The target is a bacterial protein of the YhcH/YjgK/YiaL family.

Target sequence: MIYGALGDIEEYRGMLKGLDVLIDWLEENDPAELEVGSHPILGDKVYANVMAPTTRSEAEAHYETHQRYHDLQIDVEGREAFKVATGSLTPVQEFDEKDDYDLVDSDASIAGDLADDKFALFVAGEPHMPTLEFSGDGAQPVKKICFKLLADAYWEE

Starting minibinder sequence: GKISKEDESVLMGYQPGSSYYVLSDIRNALKELLKYRLVEEGYYEEGDEELEELAEEKADEFLEEVKEYGDIISISEAKEIIVEKVDEFIESQ

The predicted pose of the binder on its target:
Amino acid sequence: MIYGALGDIEEYRGMLKGLDVLIDWLEENDPAELEVGSHPILGDKVYANVMAPTTRSEAEAHYETHQRYHDLQIDVEGREAFKVATGSLTPVQEFDEKDDYDLVDSDASIAGDLADDKFALFVAGEPHMPTLEFSGDGAQPVKKICFKLLADAYWEE
Amino acid sequence: GKISKEDESVLMGYQPGSSYYVLSDIRNALKELLKYRLVEEGYYEEGDEELEELAEEKADEFLEEVKEYGDIISISEAKEIIVEKVDEFIESQ
């Protein structure tokens, strides 16, 4: 995971091809102005999924991983918590090729949030649990963006 | 596919922010797509209290039917089920 203030995202230039594309795009575009829906940035290699979900309790949530894409997630309205698994992984659901995900359980985690204009980049293969209730808020609406960044291993395919 | 580009665009806004739906996510997406379609097709005005009440009632009814698919449903499968339930209701109007 890369986790920090969105305003400092330039510091991570050169780490991932898809991240460099997104950093360039952010210099000229305000993500808060994107409408709900899917927005291409560079064909199918870099795109934004803009969503308005309701946050959920951890009891309703599972750790998910992706194989082909990294997730860079931000909140543009409201706030959410997340977890990243750091312990042993137990398969819950096999990989779904159509939707590029599987589900796992873990016995250890770190916690964070997307409040205060933070971003979290969950790399491909990293078990993450996004869109959790922020401490003390309960279930609340958020407007959020998941930027899908094609992993470097698939960039030239 | 089975899902129109317009319906898919609307459903994107009510995706749970994860790669899967739980039952509470499905209920919310059912409610919101139904409200959208009833306004778009001219049955109700946006913000109508009667529309909100109808959508809440129908979301509960549809959710009871969807429980047969399980507690966790993939994004692709959930979208198909949601559109199917909303289409069935709209066609009955």

Every structure and outcome described here is a computed prediction, with no confirmation by experiment.

## Step 1: serine 76 to arginine

Ser76, in the binder's fourth helix, rests against target Lys98 and hydrogen-bonds to target Asp99 through both backbone and side chain. As long as arginine takes its place, the binder is predicted to underperform the parent, meaning the best design so far. The model cannot place the variant reliably, so any structural explanation would be a guess. The starting design remains the parent.

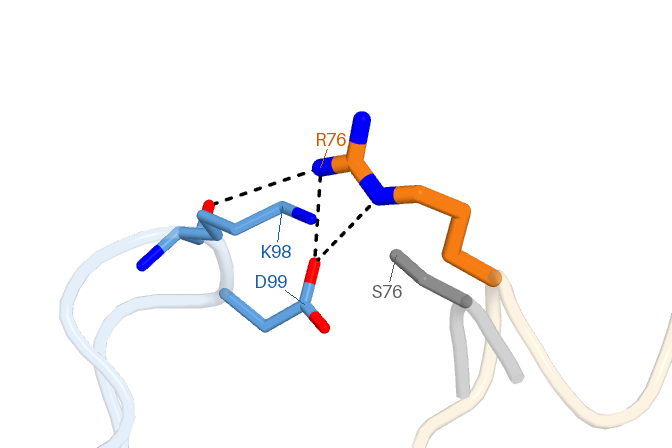
Serine 76 (gray) to arginine (orange), with target Lys98 and Asp99 (blue). Each close-up shows one of several predicted models, with close polar atoms joined by dashes; a bond that most other predictions lack is treated as absent in the text.

## Step 2: methionine 12 to threonine

Met12, in the binder's first helix, lies against target Gly37 and Asn49. There is reason to expect that threonine makes binding neither stronger nor weaker. Thr12 still touches Gly37 and meets target Ser38 instead of Asn49, which suggests that one modest contact can stand in for the other. The parent keeps methionine.

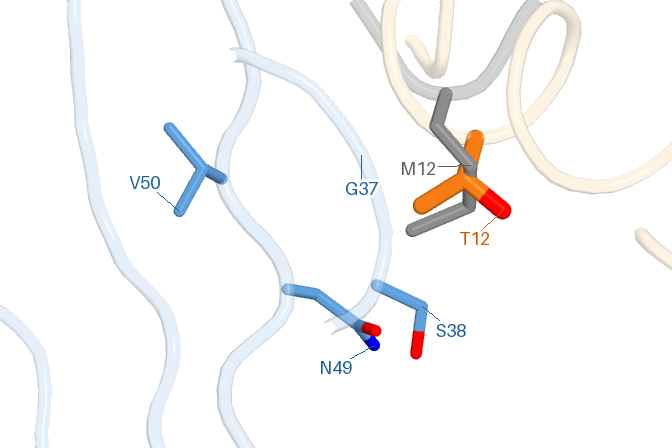
Methionine 12 to threonine, with target Gly37, Ser38, Asn49 and Val50.

## Step 3: serine 9 to lysine

Ser9, also in the binder's first helix, only grazes target Val36. The predicted affinity conferred by lysine exceeds that of the parent. Lys9 forms a salt bridge with target Glu35, and the likely advantage is a long, positively charged side chain reaching a carboxylate that serine leaves unengaged. The replacement is carried forward.

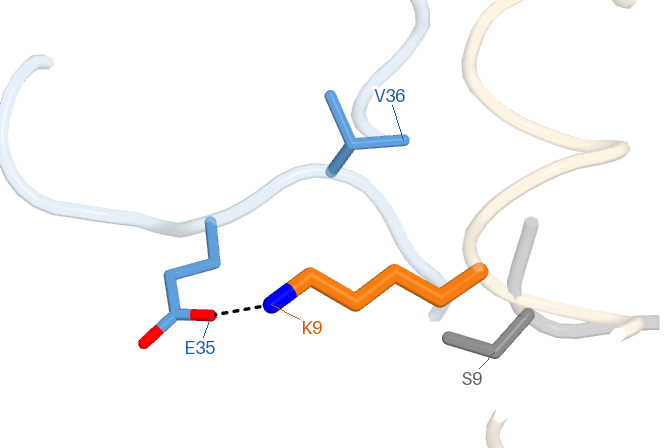
Serine 9 to lysine, with target Glu35 and Val36.

## Step 4: serine 74 to phenylalanine

Ser74, on the binder's second strand, hydrogen-bonds to target Asp99 and sits against target Tyr101. In the predictions, phenylalanine here appears to compromise binding. The ring reaches target Gln93, Asp96, Tyr101 and Leu103, and binder Ser19 and Ile72 gain contacts too. However, Asp99 loses its hydrogen bonds to both the serine and the backbone of binder Ile75. The added contacts apparently fail to repay that loss, and serine stays.

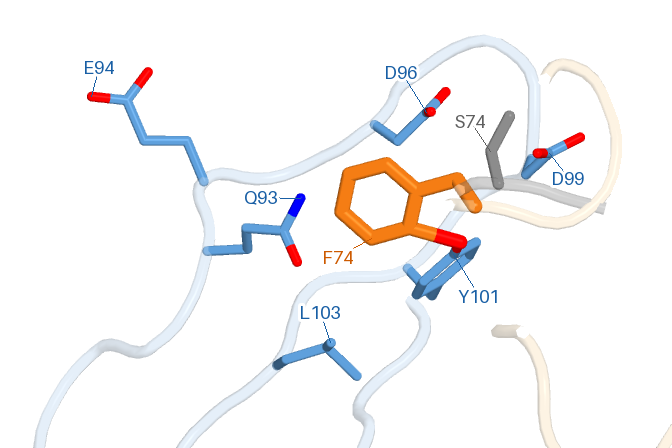
Serine 74 to phenylalanine, with target Gln93, Asp96, Asp99, Tyr101 and Leu103.

## Step 5: serine 74 to leucine

The same binder serine, partner to target Asp99 and Tyr101, now becomes a branched aliphatic residue. For this binder, leucine is predicted to hinder binding. Leu74 makes only glancing contacts, and binder Ile75 again loses its backbone bond to Asp99. Elsewhere the binder gains contacts with target Glu60 and His62 but gives up others with target Asn49 and Met51, as though it shifts to accommodate the bulk. The parent is unchanged.

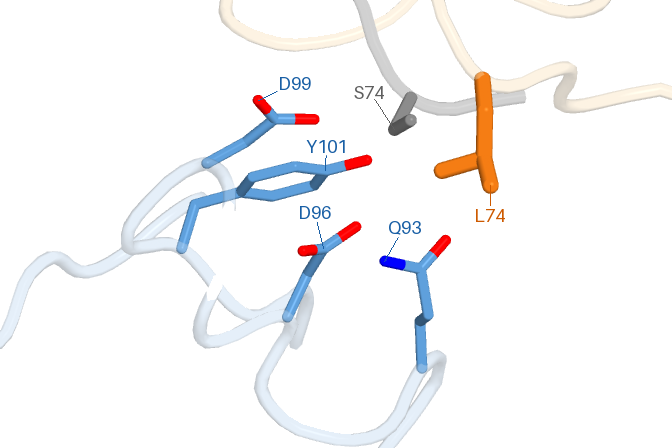
Serine 74 to leucine, with target Gln93, Asp96, Asp99 and Tyr101.

## Step 6: serine 19 to tryptophan

Ser19, in the loop before the binder's first strand, touches target Tyr101 and holds target Glu64 by backbone and side-chain hydrogen bonds. Should tryptophan replace it, recognition of the target is expected to deteriorate sharply. No dependable bound arrangement emerges. A large indole probably cannot fit where a small hydroxyl and the backbone both approach one glutamate, and the replacement is dropped.

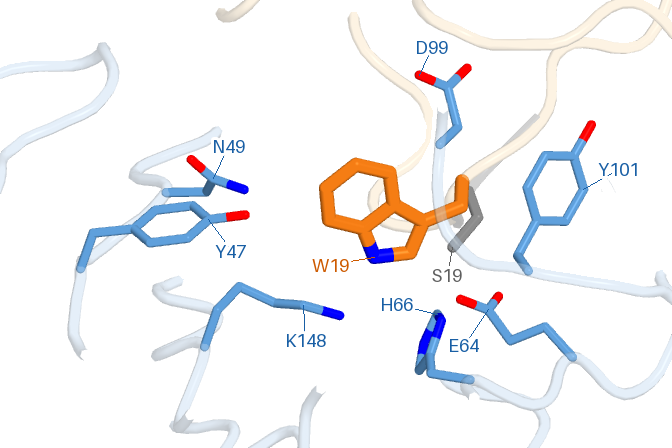
Serine 19 to tryptophan, with target residues including Asn49, Glu64, His66 and Tyr101.

## Step 7: serine 74 to tryptophan

Binder Ser74, with its bond to target Asp99 and contact with target Tyr101, gives way to the largest side chain. As long as tryptophan is included, the binder is predicted to fall far short of the parent. Its placement on the target becomes uncertain. Together with phenylalanine and leucine, this suggests a need for a small polar residue, although the series does not separate size from hydrogen bonding. Ser74 is retained.

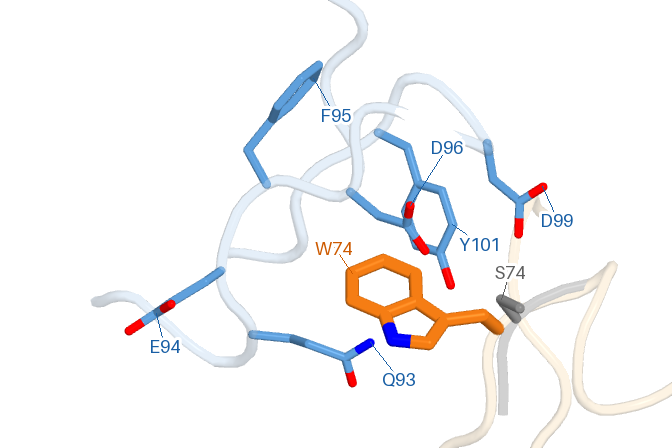
Serine 74 to tryptophan, with target residues including Gln93, Asp96, Asp99 and Tyr101.

## Step 8: glycine 17 to glutamate

Gly17, in the binder loop that carries Ser19, makes a backbone hydrogen bond to target Thr131. There is reason to expect that glutamate makes binding much weaker. The model offers no trustworthy geometry for the variant. One possible cause is repulsion between the new carboxylate and nearby target Glu64. The replacement is set aside.

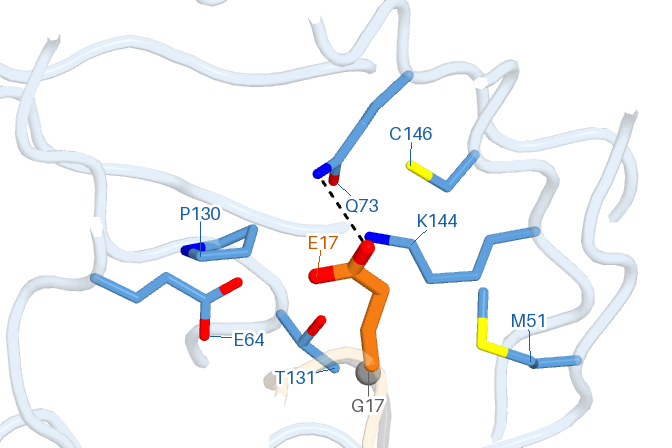
Glycine 17 to glutamate, with target residues including Met51, Glu64, Thr131 and Lys144.

## Step 9: methionine 12 to lysine

Binder Met12, which covers target Gly37 and Asn49, is exchanged for a charged residue of similar length. The computed affinity conferred by lysine trails that of the parent by a wide margin. The new contacts cannot be assigned with confidence. Since threonine is tolerated, the likely difficulty is the cost of partly burying a charge against an uncharged patch. Methionine remains.

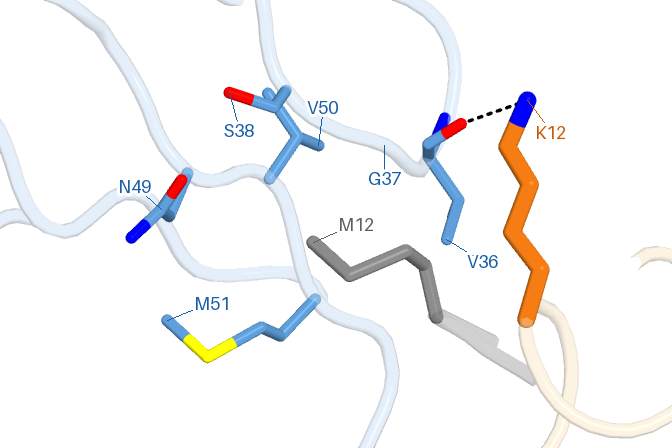
Methionine 12 to lysine, with target residues including Gly37, Ser38, Asn49 and Met51.

## Step 10: glycine 17 to asparagine

Binder Gly17, whose backbone bonds to target Thr131, now receives a neutral amide side chain. In the predictions, asparagine appears to boost binding. Asn17 itself only brushes target Met51 and Glu64, but the contacts around it change. Binder Pro16 takes over the backbone bond to Thr131 and meets target Arg56, while binder Met12 gains a backbone-to-backbone hydrogen bond with target Ala52. Binder Ser19 loses its backbone bond to Glu64.

The benefit plausibly comes from a resettled loop, achieved without the charge that glutamate brings. Asn17 joins Lys9 in the parent.

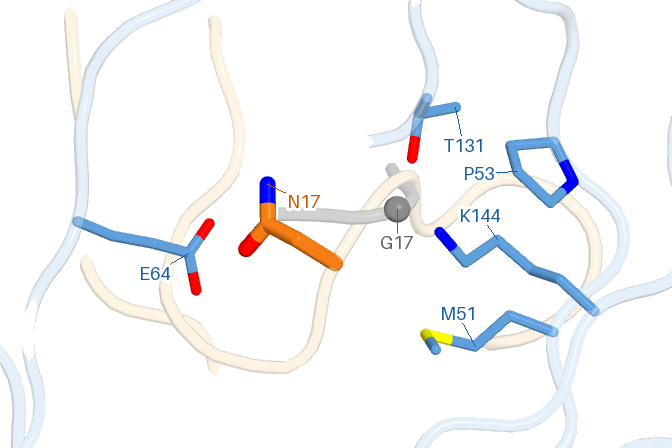
Glycine 17 to asparagine, with target Met51, Pro53, Glu64, Thr131 and Lys144.

## Step 11: serine 76 to tryptophan

In the new parent, Ser76 still adjoins target Lys98 and bonds to target Asp99 through backbone and hydroxyl. For this binder, tryptophan is predicted to hinder binding. Trp76 keeps the Lys98 contact but makes neither hydrogen bond, perhaps because its bulk holds the helix away from the target loop. It is not carried forward.

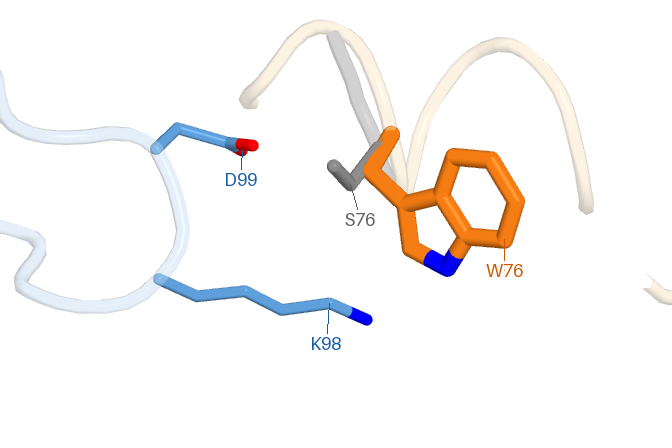
Serine 76 to tryptophan, with target Lys98 and Asp99.

## Step 12: aspartate 25 to glutamate

Asp25, in the binder's second helix, forms a salt bridge with target Arg56. Should it be lengthened to glutamate, recognition of the target is expected to deteriorate greatly. The salt bridge survives, but the contacts that binder Met12 and Pro16 gain in step 10 disappear, and binder Asn17 settles against target Met51, Gln73 and Lys144. Keeping the charge pair with an extra methylene may displace the binder's loop, so even a conservative replacement can be costly. Aspartate stays.

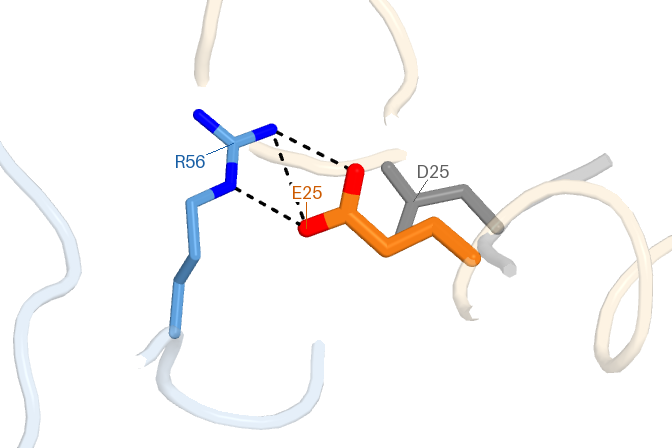
Aspartate 25 to glutamate, with target Arg56.

## Step 13: lysine 9 to serine

Binder Lys9, paired with target Glu35, reverts to serine, this time with Asn17 present in the binder. With serine included, the binder is predicted to track the parent closely. Ser9 trades the salt bridge for a hydrogen bond to the backbone of target Val36, which may compensate. The advantage of lysine in step 3 thus seems to depend on the rest of the design. The parent keeps Lys9.

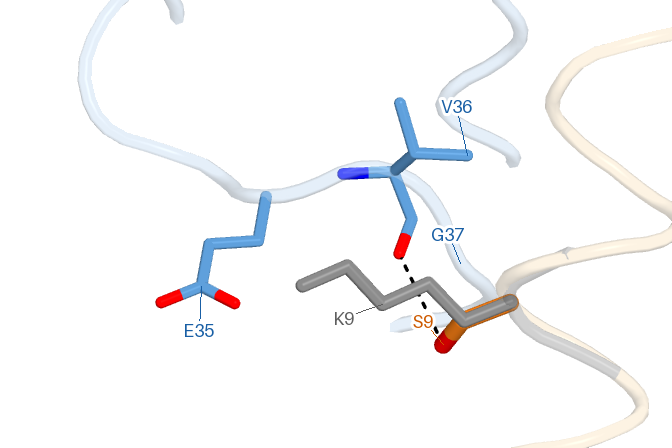
Lysine 9 to serine, with target Glu35, Val36 and Gly37.

## Step 14: glutamate 77 to arginine

Glu77, in the binder's fourth helix, has only marginal contact with target Asp99. There is reason to expect that reversing its charge with arginine makes binding weaker. Arg77 is just as peripheral and forms no salt bridge with Asp99, so the contacts do not explain the result. Glutamate is retained.

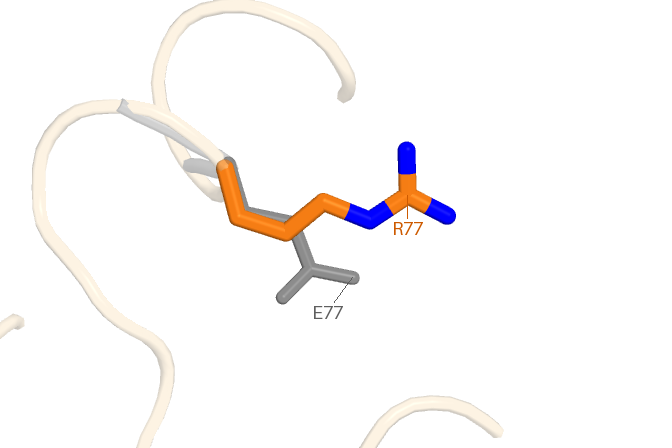
Glutamate 77 to arginine, with no target residue near enough to be drawn.

## Step 15: serine 76 to histidine

Binder Ser76, beside target Lys98 and bonded to target Asp99, exchanges its hydroxyl for an imidazole. The modelled affinity conferred by histidine roughly equals that of the parent. His76 loses the side-chain hydrogen bond but preserves the Lys98 contact and the backbone bond to Asp99. The comparison with tryptophan, which loses both bonds, suggests that the backbone bond matters more. Serine stays in the parent.

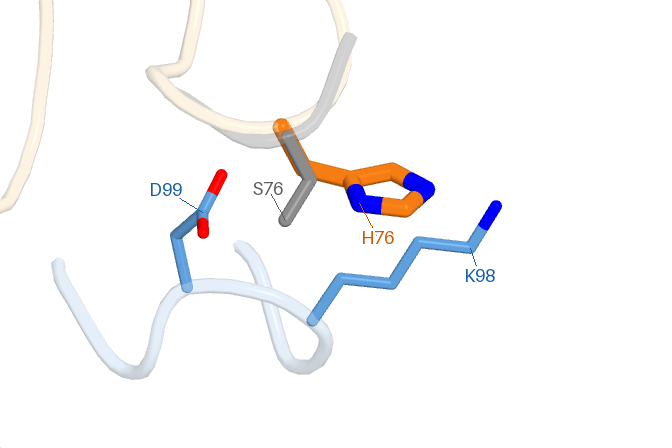
Serine 76 to histidine, with target Lys98 and Asp99.

## Step 16: tyrosine 20 to arginine

Tyr20, on the binder's first strand, nestles among target His62, Tyr101 and Leu103 and hydrogen-bonds to the His62 backbone. In the predictions, arginine appears to compromise binding severely. The model no longer settles on a convincing complex. A flexible, charged side chain is probably a poor substitute for a flat ring that meets aromatic and aliphatic neighbours while positioning a hydroxyl. Tyrosine is kept.

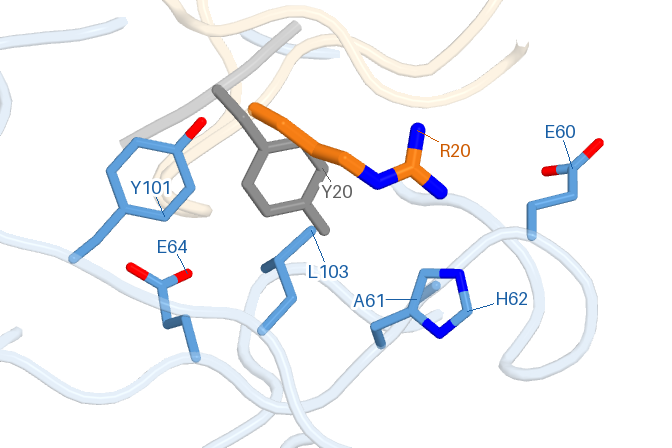
Tyrosine 20 to arginine, with target residues including His62, Glu64, Tyr101 and Leu103.

## Step 17: serine 76 to glutamate

Binder Ser76 contacts both a positive and a negative target residue, Lys98 and Asp99. For this binder, glutamate at that position is predicted to hinder binding greatly. Glu76 ends up against Asp99, and the Lys98 contact and the hydrogen bonds are gone. Repulsion between the carboxylates likely explains why this is the most damaging replacement tried at the position. The parent stands.

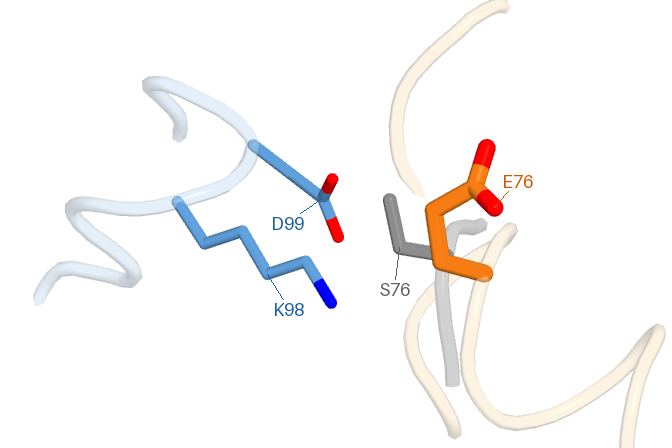
Serine 76 to glutamate, with target Lys98 and Asp99.

## Step 18: tyrosine 21 to methionine

Tyr21 follows Tyr20 on the binder's first strand and has no persistent contact with the target. Should methionine replace it, recognition of the target is expected to improve. Met21 makes no lasting contact either, so the interface offers no direct explanation, although an effect on how the strand sits within the binder is conceivable. The replacement is carried forward.

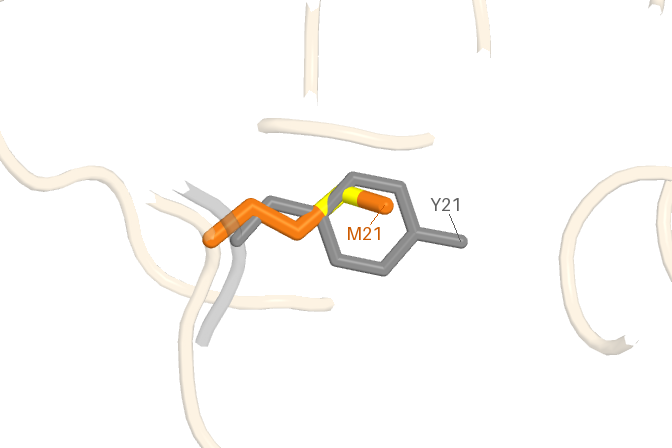
Tyrosine 21 to methionine, with no target residue near enough to be drawn.

## The resulting design

The best design of the series combines serine 9 to lysine, glycine 17 to asparagine and tyrosine 21 to methionine, and its predicted binding is far better than that of the starting design.

Final sequence: GKISKEDEKVLMGYQPNSSYMVLSDIRNALKELLKYRLVEEGYYEEGDEELEELAEEKADEFLEEVKEYGDIISISEAKEIIVEKVDEFIESQ

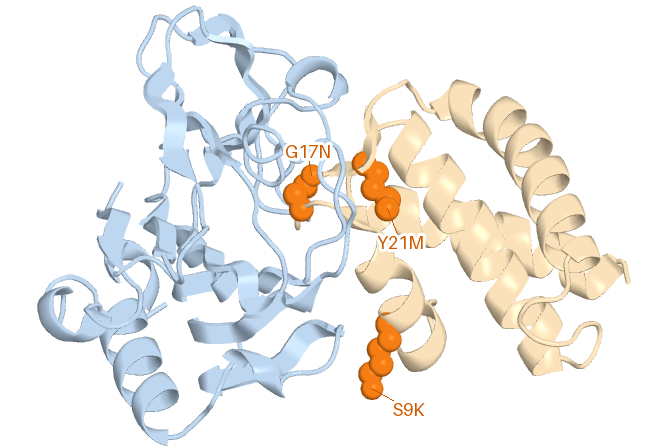
The whole final complex, with the target in pale blue, the binder in pale orange and the side chains that differ from the start as orange spheres.

## What the target asks of a binder

The predictions favor an interface carried largely by two stretches of the binder. In the first, running from the loop into the first strand, tyrosine at position 20 fits against target His62, Tyr101 and Leu103, and a small hydroxyl side chain at 19 bonds to target Glu64. Neutral asparagine is preferred at 17, where it seems to help binder Pro16 meet target Arg56 and Thr131. Glutamate at 17, tryptophan at 19 and arginine at 20 are all strongly disfavored.

The second stretch, binder positions 74 to 76, gathers hydrogen bonds around target Asp99, while binder Glu80 pairs with target Lys98 alongside. The predictions favor serine at 74 over bulky hydrophobic residues, even one that touches more of the target. At 76 they favor serine or histidine, which preserve the backbone bond to Asp99, over arginine, tryptophan and especially glutamate.

Elsewhere on the binder, position 12 accepts uncharged methionine or threonine but not lysine. Aspartate is much preferred to glutamate at 25, whereas lysine at 9 is about interchangeable with serine once Asn17 is present. Neither the Asp25 nor the Lys9 salt bridge is among the steady contacts of the final model. Methionine at 21 and glutamate at 77 are favored for reasons the contacts leave open. Overall, the predictions favor keeping the close polar contacts uncrowded and keeping new negative charge away from target Glu64 and Asp99.